The starting design was a 63-residue minibinder, made of an N-terminal loop and three helices, set against a flavin reductase domain protein from Pseudomonadota. All structures and binding outcomes described here were computed predictions; none was measured experimentally.

Target sequence: MNQASQLAAHANVPEPHTRHSALESPDIDIAAFKKAMRRLTSTVTLVATEHEGTPYGMAATAVSSVCSDPPSILVCINHSASVYLPLLERGKFSVNLLQTGQAELVSVFGGAVNGPARFESGDWQQAQGVPYLRTAQATPFCSVAQRMTCGTHEIIIGLVEKTAVAEVISPLLWQDGKPAASTPLLV

Starting binder sequence: KGDKPTFLDDPDDVRRAEENGERLDGLSEEKQAEIVRRATAEAGGSITRFFDALERLIAEAEQ

Folding the sequences together gives this model.
Amino acid sequence: MNQASQLAAHANVPEPHTRHSALESPDIDIAAFKKAMRRLTSTVTLVATEHEGTPYGMAATAVSSVCSDPPSILVCINHSASVYLPLLERGKFSVNLLQTGQAELVSVFGGAVNGPARFESGDWQQAQGVPYLRTAQATPFCSVAQRMTCGTHEIIIGLVEKTAVAEVISPLLWQDGKPAASTPLLV
Amino acid sequence: KGDKPTFLDDPDDVRRAEENGERLDGLSEEKQAEIVRRATAEAGGSITRFFDALERLIAEAEQ
């Protein structure tokens, strides 16, 4: 995930890389890192925005609540994703937590369909100036508040301005690289 | 340009997704929309059925 090459300067005077935002890569095997992260089970989300009349979106699991005051979440978005620049320019986005009946959207928004045709799959509606899935498990509607570069990704802090929440709980999980459902524990 | 698959770990699945995306991109916007709607309906919430339907519908449209 991390890139080692940070040098763009051509000057005769070396510059210290310590003021660089780039991260130095530890020696860990990337396969071991990925194996560990596949054990971090989470709800699959679709991050969506609209810019100049065109919808953009991507599948993501790097999403977390941050705090309640103010109500905040974070999302991590790859700089190479088509949604990245439109999202920043729009300054608003939805985070659509998927339910188990929506598993095919993972493939649609994960790479099998490019561009606006993605939005032909799913019950997309408009609210708060962005697209959202009407039948998602839950949808925070966010404005961009802060961002920070981390390797290949941008960490984006969203302020949650509105939510839509489904009554029936059936989250679509990503477990060990595969779709899964939840089973409540007996209590 | 195109978004690379972010949720597929198997290299063969990544190639399958990218190839379908490129083939679909080669069709008219109207046909792309139709194929995606039909593949979604056939998928019934299943990733595997979505891919199977998508590939079949693309192939039919290319004829």
């Amino acid at each position: 995930m991390n890139q080692a090459s940070q040098l763009a300067a051509h000057a005769n005077v070396p510059e210290p890389h310590t003021r660089h935002s780039a991260l130095e890569s530890p020696d860990i095997d990337i396969a071991a890192f990925k194996k560990a992260m596949r054990r971090l089970t989470s709800t699959v989300t679709l991050v969506a925005t609209e810019h100049e009349g065109t919808p953009y979106g991507m599948a993501a699991t790097a999403v977390s609540s941050v705090c309640s005051d103010p109500p905040s979440i974070l999302v991590c978005i790859n700089h190479s994703a088509s949604v990245y620049l439109p999202l920043l320019e729009r300054g608003k986005f939805s985070v659509n937590l998927l339910q188990t009946g929506q598993a095919e959207l993972v493939s649609v928004f994960g790479g099998a369909v490019n561009g606006p045709a993605r939005f032909e799959s799913g019950d997309w509606q408009q609210a708060q100036g962005v697209p959202y899935l009407r039948t998602a498990q839950a949808t925070p509607f966010c404005s961009v508040a802060q961002r920070m570069t981390c390797g290949t990704h941008e960490i984006i802090i969203g302020l949650v301005e509105k939510t839509a929440v489904a009554e029936v709980i059936s989250p679509l999980l990503w477990q060990d690289g595969k779709p899964a459902a939840s089973t409540p524990l007996l209590v | 340009k195109g978004d690379k698959p972010t949720f597929l770990d198997d290299p063969d699945d990544v190639r399958r997704a990218e190839e379908n995306g490129e083939r679909l991109d080669g069709l008219s916007e109207e046909k792309q929309a139709e194929i995606v709607r039909r593949a979604t309906a056939e998928a019934g919430g299943s990733i595997t059925r979505f891919f199977d339907a998508l590939e079949r519908l693309i192939a039919e449209a290319e004829q």

The binder's loop placed Phe7 among target Val44, Ala59, Ala60, Thr61, Val106 and Trp174, while Asp3 and Asp9 formed salt bridges with target Arg118 and Arg38, respectively. The first helix lay against target Val113 and Asn114, and the second ran past target Glu120, Ser121 and Glu104. The third presented Ile47, Phe50 and Phe51 to the region around the target's Ala103–Val108 helix. Each trial modified the best design so far, termed the parent.

Trial 1, Thr40→Asp/Ile47→Leu, gave much weaker predicted binding. Thr40 had hydrogen-bonded to target Ser121, and Ile47 had rested on target Ala103, Trp174 and Pro179, but the variant could not be placed reliably. A carboxylate may have been unwelcome near the target's glutamates, although the two replacements were not separated.

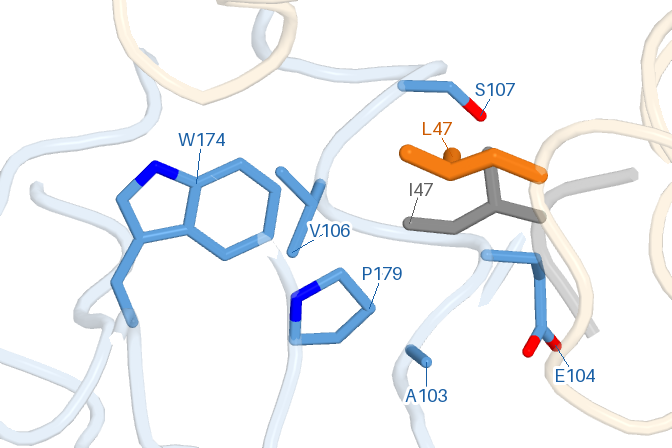
Ile47→Leu is overlaid on the parent's pose near target Ala103, Trp174 and Pro179, with the old side chain gray, the new one orange and target residues blue. Dashes in these pictures mark polar contacts in a single prediction; the text goes by what most predictions agree on, which may be fewer bonds.

In trial 2, Phe50→Glu/Leu54→Gly was predicted to be strongly deleterious. Phe50 had packed against target Glu104 and Val108, whereas Leu54 had only grazed target Ala112. No dependable binding mode remained, possibly because of charge repulsion from Glu104, destabilization of the third helix by glycine, or both.

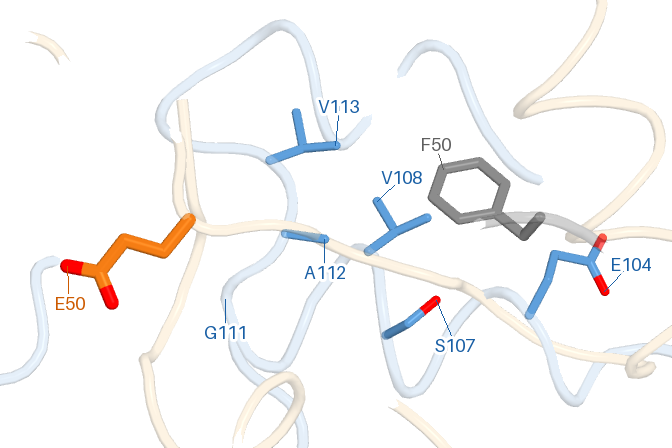
Phe50→Glu is overlaid on the parent's pose beside target Glu104, Ser107 and Val108.

Trial 3 introduced Leu8→Met, and predicted binding was stronger. The leucine had made no consistent target contact, while methionine reached lightly from the loop to target Val106 and Trp174. Its longer, flexible side chain may have suited this nonpolar surface, although binder Ile47 lost its packing on Trp174. This variant became the parent.

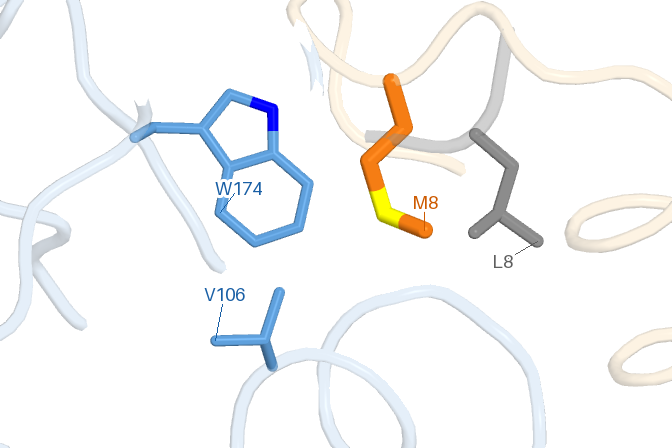
Leu8→Met is shown with target Val106 and Trp174.

Ala17→Asp/Ile47→Leu, in trial 4, weakened predicted binding sharply. Ala17 of the first helix had sat against target Ala112, and Ile47 against target Ala103; the variant's placement was uncertain. Burying a charge at position 17 could have been costly, but Ile47→Leu, shared with trial 1, was also a possible cause.

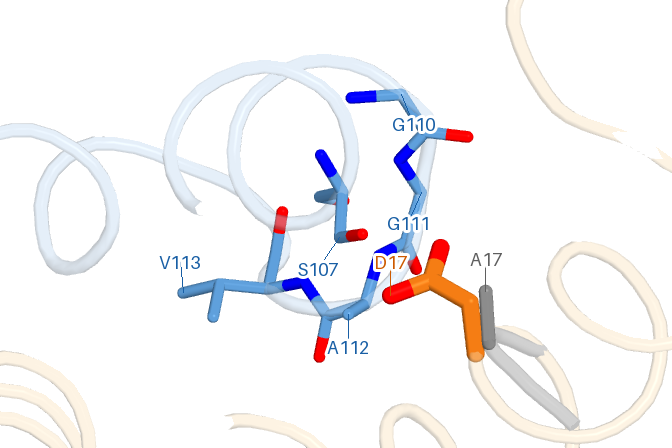
Ala17→Asp is superimposed on the parent's pose near target Gly111 and Ala112.

Trial 5, Gln32→Met, was predicted to be highly deleterious. Gln32, in the second helix, had merely brushed target Ala117, yet the variant had no convincing position on the target. The contacts did not explain so large an effect.

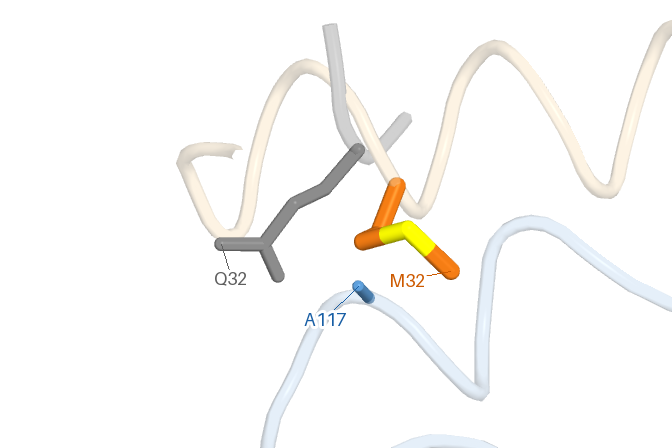
Gln32→Met is overlaid on the parent's pose next to target Ala117.

With Thr40→Arg in trial 6, predicted binding was far weaker. Threonine had both packed against and hydrogen-bonded to target Ser121, whereas arginine yielded no reliable complex. Despite the acidic target residues nearby, the site probably could not accommodate so long a charged side chain.

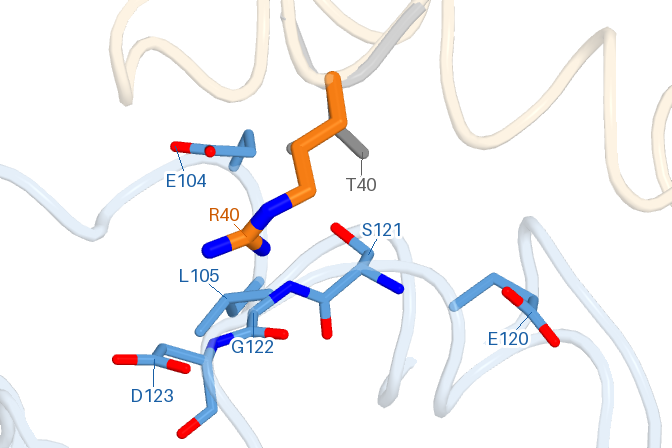
Thr40→Arg is superimposed on the parent's pose among target Glu104, Glu120, Ser121 and Asp123.

Trial 7 combined Phe7→Met/Gly21→Ala and greatly weakened predicted binding. Phe7 had filled the pocket lined by target Val44, Val106 and Trp174, and Gly21 had lain just within reach of target Gly111, Ala112 and Asn114. The variant could not be positioned with confidence. Loss of the aromatic ring was a plausible cause, though a contribution from Ala21 was not excluded.

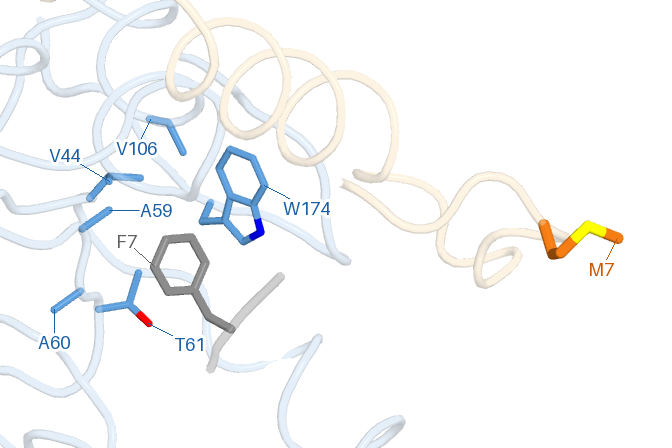
Phe7→Met is overlaid on the parent's pose among target Val44, Thr61, Val106 and Trp174.

In trial 8, Lys4→Asp/Gly45→Asn was predicted to be severely deleterious. Lys4 had made marginal contact with target Gly110, and the Gly45 backbone had hydrogen-bonded to target Glu104; no trustworthy arrangement emerged for the variant. The turn between the last two helices may have depended on glycine's flexibility, but the charge reversal at position 4 could also have mattered.

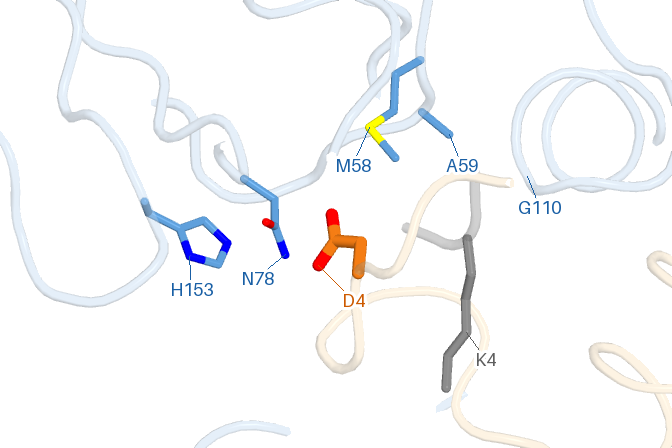
Lys4→Asp is superimposed on the parent's pose near target Asn78, Gly110 and His153.

Trial 9, Pro5→Ala/Asp13→Leu, made predicted binding much stronger. Ala5 touched target Ala59 and Gly110 more lightly than proline had, and position 13 had no persistent target contact before or after, so new contacts did not account for the gain. Removing proline may have relaxed the loop, or leucine may have stabilized the first helix. Both replacements were carried forward.

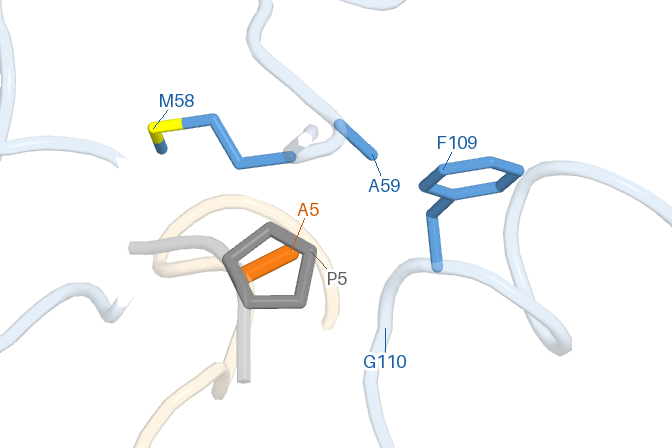
Pro5→Ala is shown beside target Ala59 and Gly110.

Asp3→Gln/Ala43→Thr gave weaker predicted binding in trial 10. Asp3 had formed hydrogen bonds with target Ser82 and a salt bridge with target Arg118, none of which glutamine kept. Thr43 also met target Glu104 more loosely than alanine had, although binder Ile47 regained target Trp174. The lost polar anchor seemed the likelier cause, but was not tested alone.

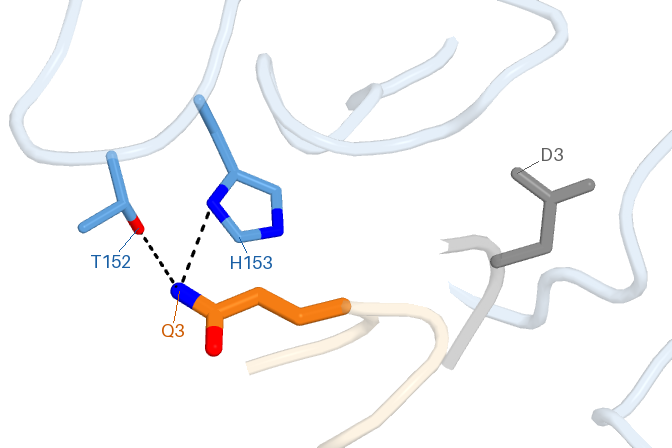
Asp3→Gln is shown near target Thr152 and His153, with the parent laid onto the variant's pose.

Trial 11, Lys4→Ala, was predicted to be neutral. Both residues only skimmed target Gly110, suggesting that the lysine side chain contributed little. The parent was retained.

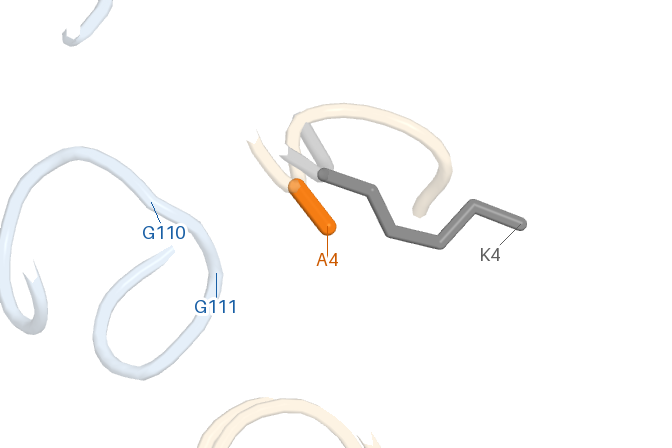
Lys4→Ala is shown with target Gly110 and Gly111.

In trial 12, Phe50→Met left predicted binding about the same. Methionine preserved the packing on target Glu104 and Val108 and added Ser107. Elsewhere, binder Ala5 gained a backbone hydrogen bond to target Gly110, binder Asn20 met target Ala112, and target Val106 exchanged contact with binder Met8 for Ile47. A flexible hydrophobic residue could apparently stand in for the ring, but it was not adopted.

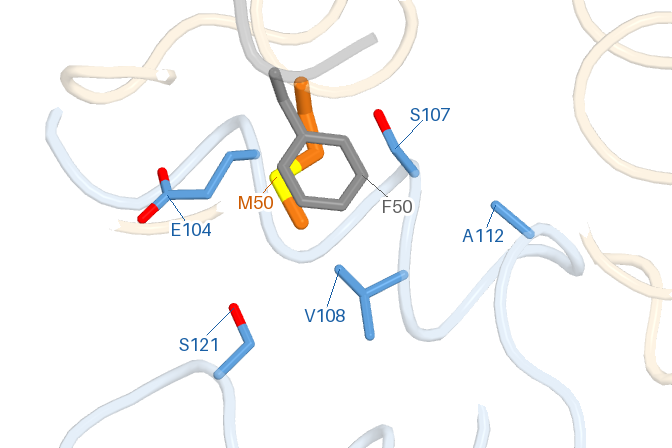
Phe50→Met is shown against target Glu104, Ser107 and Val108.

Trial 13, Thr40→His, was predicted to be deleterious. Histidine still touched target Ser121 but traded the hydrogen bond to it for bonds to target Glu104 and the Gly122 backbone, while binder Val36 lost its packing on Ser121. As with arginine, extra bulk may have disturbed the seating of the second helix.

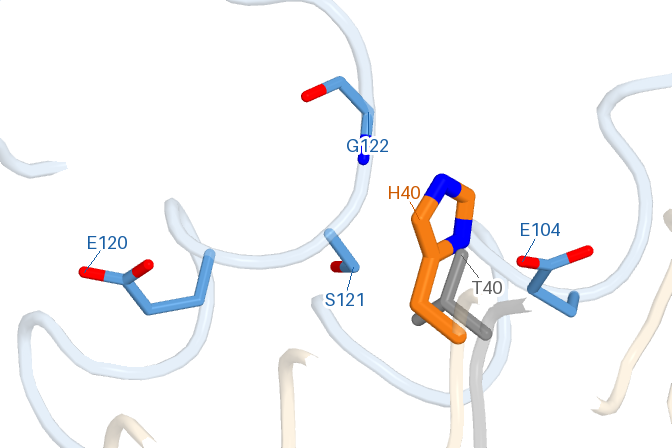
Thr40→His is shown among target Glu104, Ser121 and Gly122.

With Thr6→Glu/Asn20→Ser in trial 14, predicted binding became stronger. Thr6 had scarcely reached target His153, whereas glutamate hydrogen-bonded to both target Asn78 and His153, and binder Met8 now packed against target Trp174. Position 20 stayed in slight contact with target Ala112. Glutamate's greater reach offered the simplest explanation, although its effect was not isolated. Both replacements entered the parent.

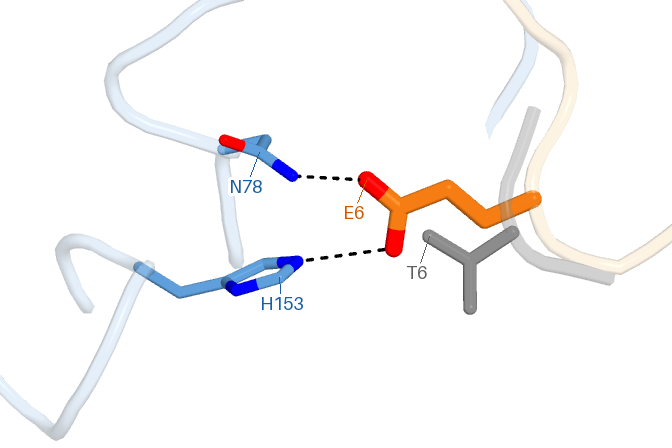
Thr6→Glu is shown with target Asn78 and His153.

Trial 15, Phe7→Ile/Ser20→Phe, weakened predicted binding. Isoleucine kept much of the pocket and the backbone hydrogen bond to target Trp174, but lost target Ala59 and Ala60. Phe20, like serine, only grazed target Ala112. Binder Asp3 and Met8 gained packing contacts, while Ala17, Val36 and Phe51 lost some. Incomplete filling of the pocket would agree with trial 7, though both trials included a second replacement.

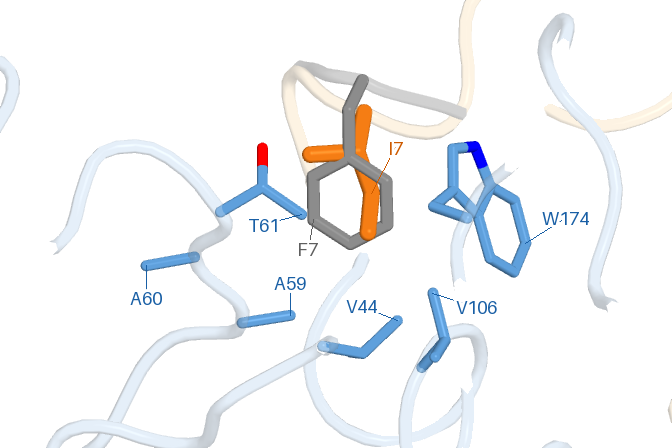
Phe7→Ile is shown among target Val44, Ala59, Ala60, Val106 and Trp174.

In trial 16, Thr40→Ile/Ile47→Met was predicted to have little net effect. Ile40 gave up target Glu104 and Ser121 for Val108, and Met47 added target Val106 to Ala103 and Trp174. Binder Val36 lost contact with target Glu120 and Ser121. New nonpolar packing may have offset these losses, implying that the hydrogen bond from position 40 was replaceable. The parent was unchanged.

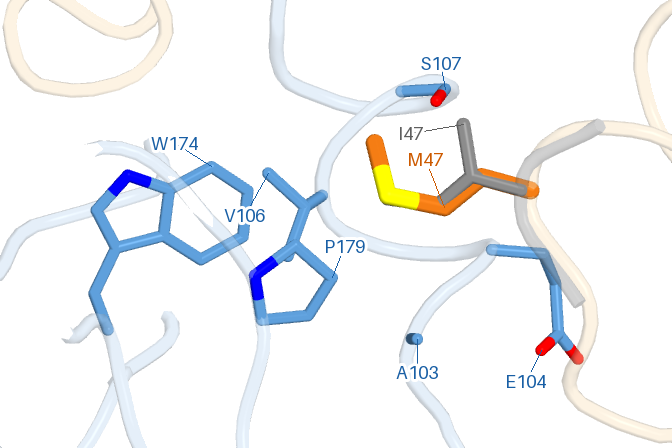
Ile47→Met is shown beside target Ala103, Val106 and Trp174.

Leu13→Asp/Gly21→Ser, in trial 17, was predicted to be neutral and was not kept. Position 13 again made no stable target contact. Ser21 retained the backbone hydrogen bond to target Ala112, packed against it, and exchanged a bond to target Asn114 for one to Gly111; binder Ala5 also engaged target Gly110 more closely. Tolerance of the restored Asp13 suggested that Pro5→Ala had mattered more in trial 9, unless Ser21 masked a loss.

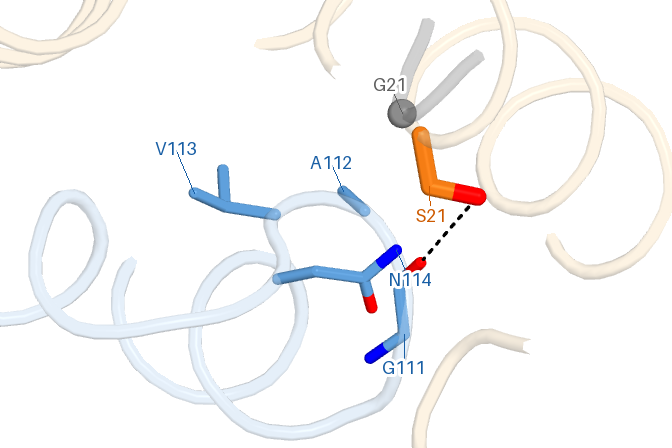
Gly21→Ser is shown alongside target Gly111, Ala112 and Asn114.

The best design was that of trial 14, which carried Pro5→Ala/Thr6→Glu/Leu8→Met/Asp13→Leu/Asn20→Ser. Its interface was modelled with confidence, and its predicted binding was far stronger than that of the starting design.

Final binder sequence: KGDKAEFMDDPDLVRRAEESGERLDGLSEEKQAEIVRRATAEAGGSITRFFDALERLIAEAEQ

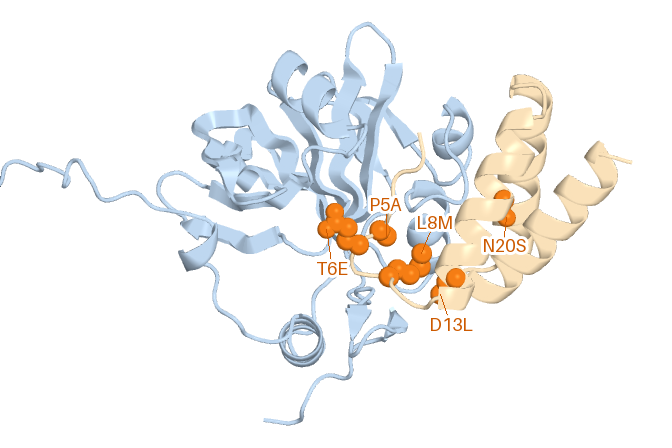
The final complex is shown with the target pale blue, the binder pale orange and the side chains that differ from the start as orange spheres.

Overall, the predictions favored a binder loop that combined nonpolar packing with acidic anchors, and every improvement included a replacement in that loop. The preferred arrangement had aromatic Phe7 in the pocket formed around target Val44, Ala59, Val106 and Trp174, with Met8 beside it and alanine at position 5. Binder Asp3 paired with target Ser82 and Arg118, Glu6 with target Asn78 and His153, and Asp9, which was never varied, with target Arg38.

On the binder's helices, the predictions favored small residues at positions 17 and 21 against the target's Gly111–Asn114 loop, a compact, uncharged, β-branched residue at 40, and hydrophobic side chains at 47 and 50, where methionine was tolerated. They argued directly against arginine or histidine at 40 and methionine at 32. With less certainty, because these replacements came in pairs, they also disfavored acidic residues at 17, 40 and 50, leucine at 47, and the removal of Asp3, Phe7 or Gly45.